Client: The target is a Burkholderiales protein containing a regulator of ribonuclease activity B domain: MTVQAQSPVPREQLEQMFANITKQTKWDMSRPMLWGYFFTNKSRPPLEAAAKELSAQGYKVVNIYLSDKDKPNAPDLWWLHVERVEAHSVESLHSRNTELAAFAKRSRLGAYDGMDVGPVAAVNK

The starting binder is a nanobody: QVQLQESGGGLVQAGGSLRLTCALSERTSSIKVMGWFRQPPGKEREFVASLHWRGYVTHYTDSVKGRFTISRDNAENTLYLQMNSLKTEDTAVYYCAAERDFPYSILGNYDYWGQGTQVTVSS

The predicted pose of the binder on its target:
């Protein structure tokens, strides 16, 4: 029996995100964009294992890094940053968030901690 | 409740530099993303740059990439925008903004805004 994690980001919030980006940038969200995906854990080694699995699925591993702390004595929090150049709709991003949340649970990571987006680097412009 | 205050604007000749500062009223554990926006005369407010508050991931609009650098100083609870090689089209009111979305931060959902600082670039 497989347990699927629910997306931590409601569909309505993704709808608002797309609307805000359209209003405040010139980005065309229907085209491939640089999508970042972020996972957290209290220690680094599970993130290294997750990075290898995600790389095998076509994600580019960008970094595994220690978070800056809110307070001097806060516990360590580690981040895994992966990315992919792809197009998303609200629906496809919602599905991806659900898949990545489920992946984090199977991999015993602390969380799938969200995504961001930016333009693909326009080196030849 | 987070309050944001911009400073560092002013009049500068094209090709010059300015450093904008955004002071946060308190250290806050809930901020995930900070950003800079600008409103040129007679135009809508537009995105300039963003920074993951606890990491190093940044994004820039194409027209400022390579010229502007967003950064932070957690000890001083401050966000910066270093603006180099300024052009007349960079003239605008510049705003800092913060996003507190939980459980995840998403670019474009900024809930807190400063009052703005004017940057004027003369030829």

How does it sit on the target?

Consultant: The structures are computed and every verdict on binding is a prediction drawn from them, with nothing measured. In the binder's CDR2, His52 and Val57 rest against target Phe38, while His52 and His59 hydrogen-bond to target Asp116. Binder Lys32, Arg54 and Arg72 form salt bridges with target Asp113, Asp70 and Asp68, respectively. Framework Phe37 and Phe47 meet target Gln24, and CDR3 lies along the target helix bearing Gln13, Met17 and Asn20. This design is our template until a mutant improves on it.

Client: Binder Arg54 has that salt bridge, plus a backbone hydrogen bond with target Asp68. What does R54K do?

Consultant: It is expected to reduce affinity, so the template stays. Lysine still pairs with target Asp70, but the backbone bond is lost. Positive charge alone seems not to reproduce arginine's fit against this acidic loop.

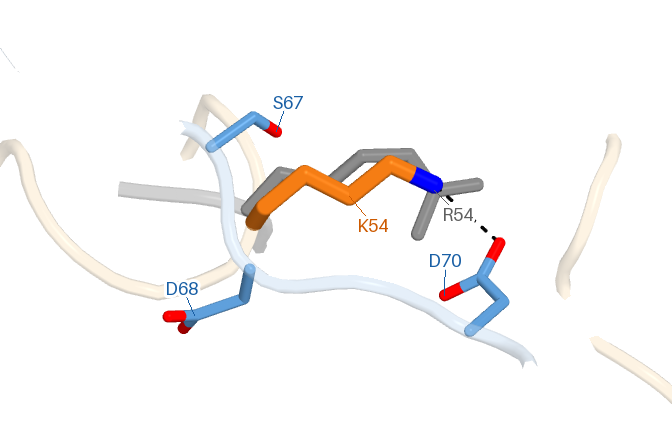
R54K beside target Ser67, Asp68 and Asp70, with the old side chain gray, the new one orange and target residues blue. In every panel, a dashed line is a polar contact in that particular model; some don't hold up in repeat predictions, and the text doesn't count them.

Client: Binder Val57 nestles against target Phe38 and His81. How about V57M?

Consultant: By the model, that mutant is far less likely to bind. No reliable placement emerges for it. Methionine is also hydrophobic, but may be too long for the space against these strand residues.

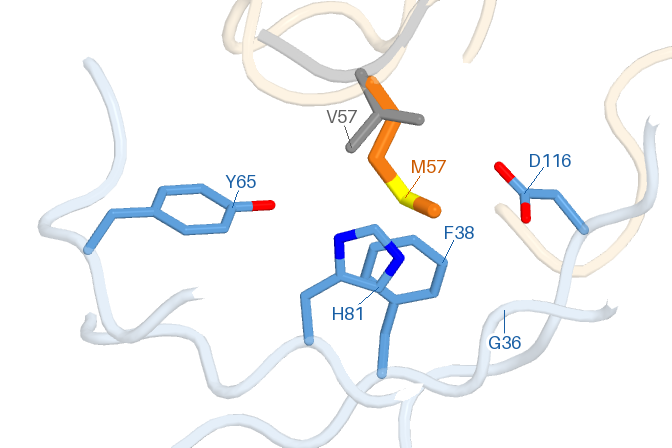
V57M overlaid on the template's pose, near target Phe38, Tyr65 and His81.

Client: In CDR3, Asn109 touches target Met17 and hydrogen-bonds to target Asn20. What happens with N109L?

Consultant: A large drop in affinity is expected, and the binder's position becomes uncertain. Leucine is similar in size, but its side chain cannot hydrogen-bond, which probably suits this largely polar helix face poorly.

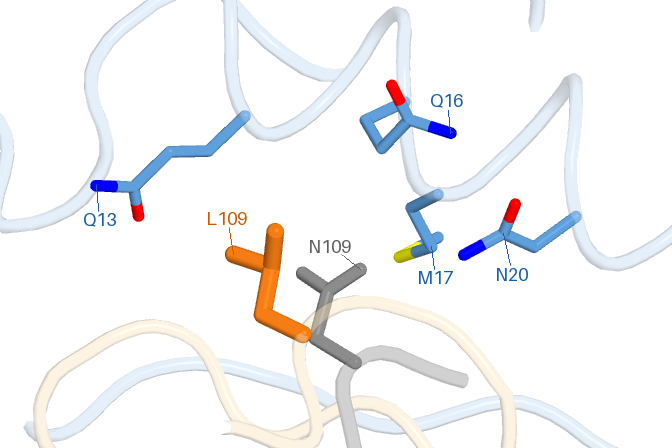
N109L with target Gln13, Gln16, Met17 and Asn20.

Client: Ser29 in CDR1 only grazes target Asp70. What about S29N?

Consultant: It is expected to reduce affinity sharply. The complex cannot be modelled with confidence, and so faint a starting contact does not explain why.

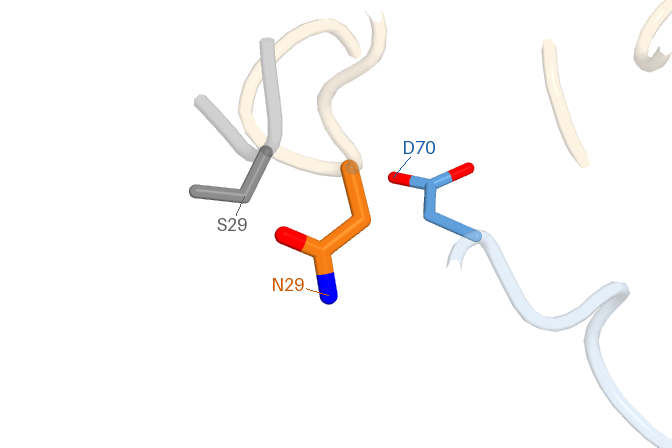
S29N next to target Asp70.

Client: The backbone of Gly108 in CDR3 hydrogen-bonds to target Asn20. How does G108N fare?

Consultant: Binding becomes much less likely in the model. The new asparagine leans on target Gln24 and hydrogen-bonds to it instead. Binder Phe102 gains contact with target Trp79, and binder Tyr104 trades target Asp113 for Gln13. Adding a side chain apparently rearranges the loop, at a cost the new contacts do not repay.

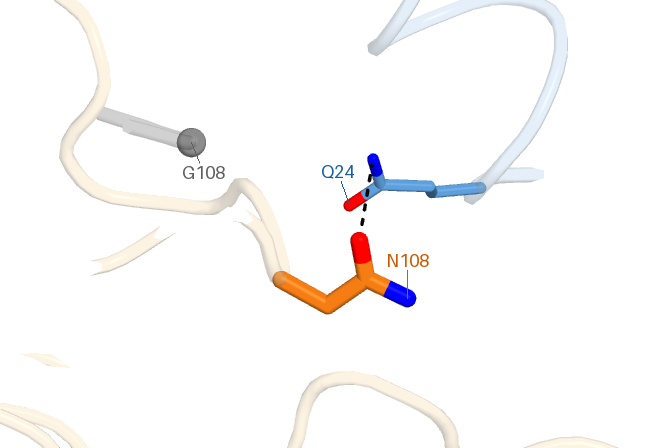
G108N near target Gln24, with the template binder overlaid on the mutant's pose.

Client: Tyr104 in CDR3 lies against target Pro8, Tyr112, Asp113 and Gly114, and hydrogen-bonds to that tyrosine's backbone. What does Y104E do?

Consultant: This mutation is expected to reduce affinity greatly, leaving no dependable pose. A plausible cause is placing a negative charge near target Asp113 and the surrounding nonpolar surface.

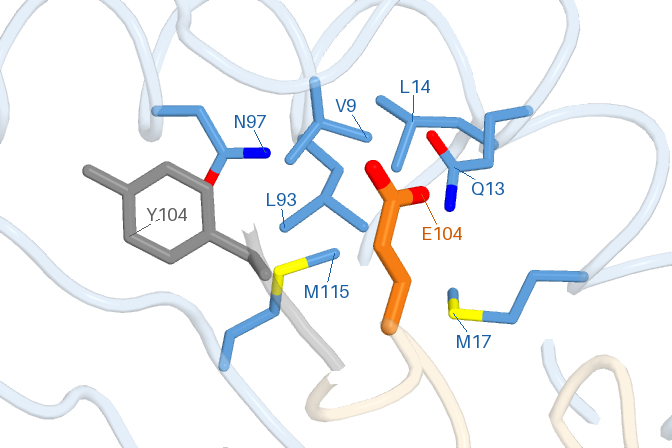
Y104E overlaid on the template's pose, among target Val9, Gln13, Met17 and Met115.

Client: Back at binder Arg54, which engages target Asp68 and Asp70, what about R54G?

Consultant: The model makes it far less likely to bind and finds no convincing arrangement. Glycine cannot form the salt bridge and may loosen CDR2, which would fit the milder setback with lysine, where the charge survives.

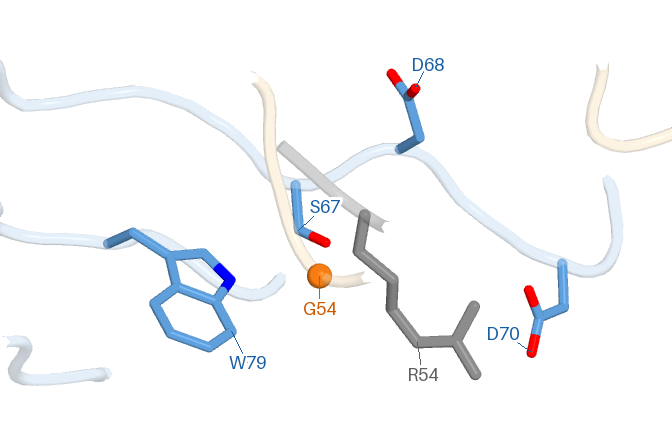
R54G with target Ser67, Asp68, Asp70 and Trp79.

Client: Binder His52 contacts target Phe38 and hydrogen-bonds to target Asp116. And H52Y?

Consultant: Expected affinity falls steeply. There is no trustworthy pose to inspect, but tyrosine's larger ring may crowd the site and carry its polar group past the aspartate.

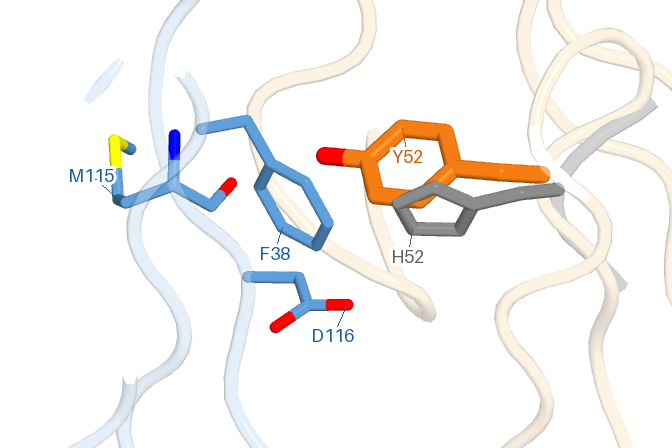
H52Y beside target Phe38, Met115 and Asp116.

Client: Gly55 in CDR2 just brushes target Tyr65. What comes of G55P?

Consultant: That mutant is much less likely to bind, by the model, and its placement is unresolved. Proline restricts the backbone and may forbid a turn that glycine allows.

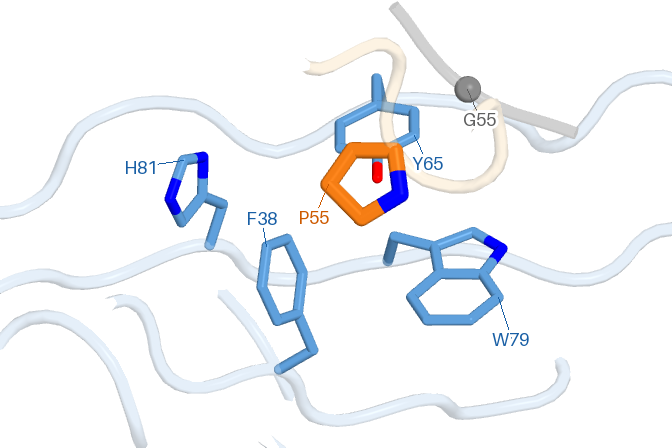
G55P overlaid on the template's pose, near target Phe38, Tyr65, Trp79 and His81.

Client: Ile106 in CDR3 sits against target Gln13, Met17 and Met115. How does I106D compare?

Consultant: It is expected to reduce affinity severely, so the starting design remains the template. No clear binding mode appears. Burying a carboxylate against methionines probably means shedding water with little in return.

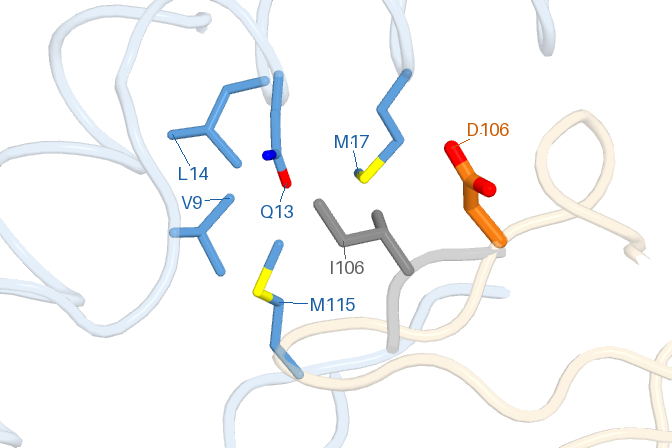
I106D among target Gln13, Leu14, Met17 and Met115.

Client: What about Y104I, replacing the binder tyrosine that touches target Pro8 and Tyr112 through Gly114?

Consultant: It is expected to enhance affinity, and this mutant becomes the template. Ile104 gives up tyrosine's contacts and settles against target Trp79. The aromatic ring is evidently dispensable. Given the glutamate result, the position seems to prefer a hydrophobic group, with isoleucine letting the loop find a different seat.

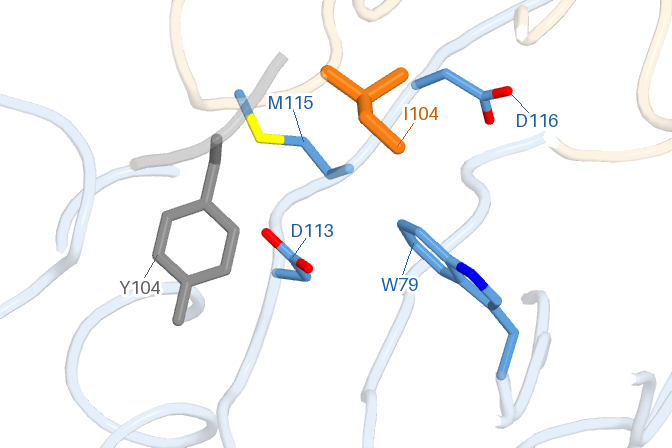
Y104I near target Trp79, Asp113, Met115 and Asp116, with the earlier binder overlaid on the mutant's pose.

Client: In that template, binder Ser105 lightly touches target Met17 and Met115. What does S105R do?

Consultant: The model rates binding as far less likely and cannot place the mutant reliably. A long, charged side chain may be hard to accommodate beside those methionines.

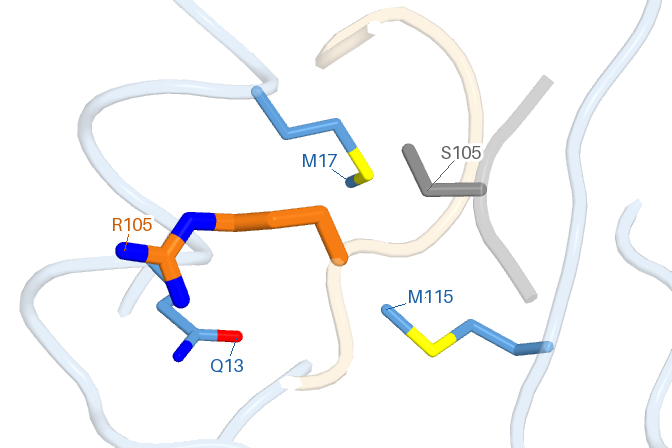
S105R overlaid on the template's pose, with target Gln13, Met17 and Met115.

Client: Binder Asn109 now only skims target Gln13, Gln16 and Asn20. How about N109Q?

Consultant: This mutant is more likely to bind, by the model, so N109Q joins Y104I in the template. Gln109 itself makes just a glancing contact with target Gln13, but binder Ile104 gains a backbone hydrogen bond with target Met115. The benefit may be indirect: glutamine stays polar, unlike leucine, while perhaps letting CDR3 align with the target strand.

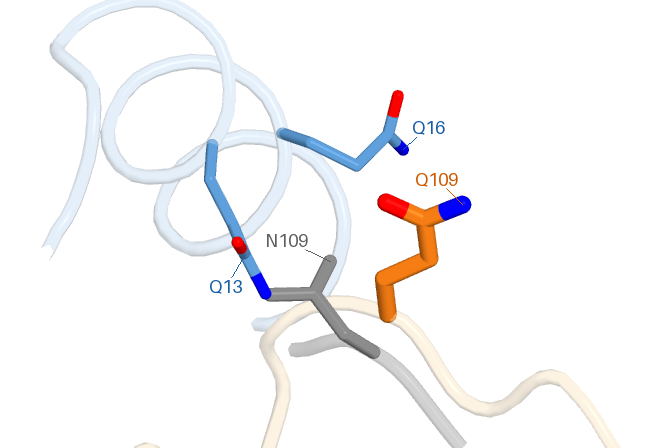
N109Q beside target Gln13 and Gln16.

Client: Binder Leu107 now rests on target Ile21, with its backbone hydrogen-bonded to target Asn20. What happens with L107Q?

Consultant: Affinity is expected to drop substantially, and the template keeps leucine. The mutant has no credible pose; a polar amide is presumably a poor partner for that nonpolar patch.

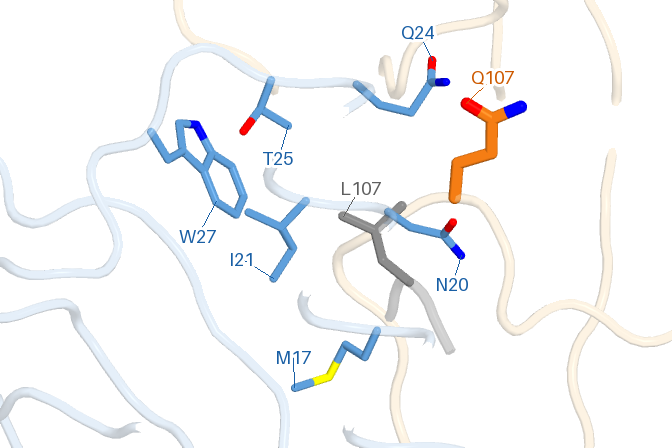
L107Q among target Met17, Asn20, Ile21 and Trp27.

Client: Binder Val57 still meets target Phe38 and His81. What does V57L give?

Consultant: A mutant far less likely to bind, by the model, so valine stays. As with methionine, no firm placement emerges. Both replacements are longer and lack valine's branch near the backbone, suggesting that shape matters here beyond hydrophobicity.

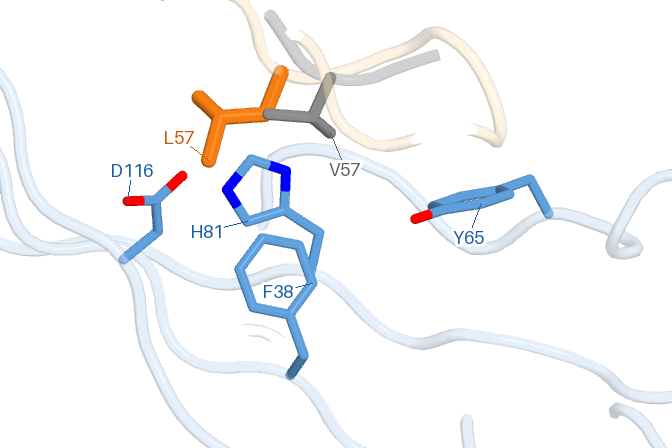
V57L with target Phe38, Tyr65, His81 and Asp116.

Client: Which design comes out best overall?

Consultant: The one carrying Y104I and N109Q: QVQLQESGGGLVQAGGSLRLTCALSERTSSIKVMGWFRQPPGKEREFVASLHWRGYVTHYTDSVKGRFTISRDNAENTLYLQMNSLKTEDTAVYYCAAERDFPISILGQYDYWGQGTQVTVSS

It is predicted to bind better than the start, with moderate confidence in its modelled interface.

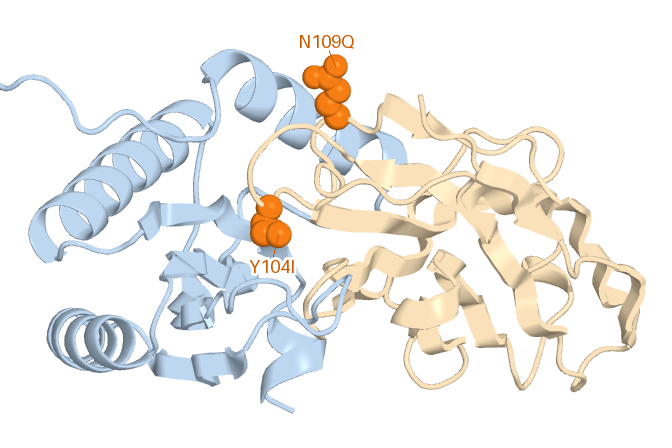
The whole final complex, with the target pale blue, the binder pale orange and the Y104I and N109Q side chains as orange spheres.

Client: What does this target want from a binder?

Consultant: The predictions favor positive side chains at binder positions 32, 54 and 72 facing the target's aspartates, with arginine preferred at 54. Around target Phe38 and Asp116, they favor the binder's compact Val57 and hydrogen-bonding His52, supported by His59. Framework Phe37 and Phe47 cover the area around target Gln24, though binder positions 32, 37, 47, 59 and 72 are untested by mutation.

In CDR3, they favor hydrophobic side chains: Ile104 against target Phe38 and Trp79, Ile106 against target Trp27, and Leu107 against target Ile21. The loop's backbone hydrogen-bonds to target Asn20, Asp113 and Met115, and polar glutamine suits binder position 109.

On the binder, the predictions argue against charged replacements at 104 through 106, a polar residue at 107, leucine at 109, extra bulk at 29, 52 or 57, and replacing Gly55 or Gly108.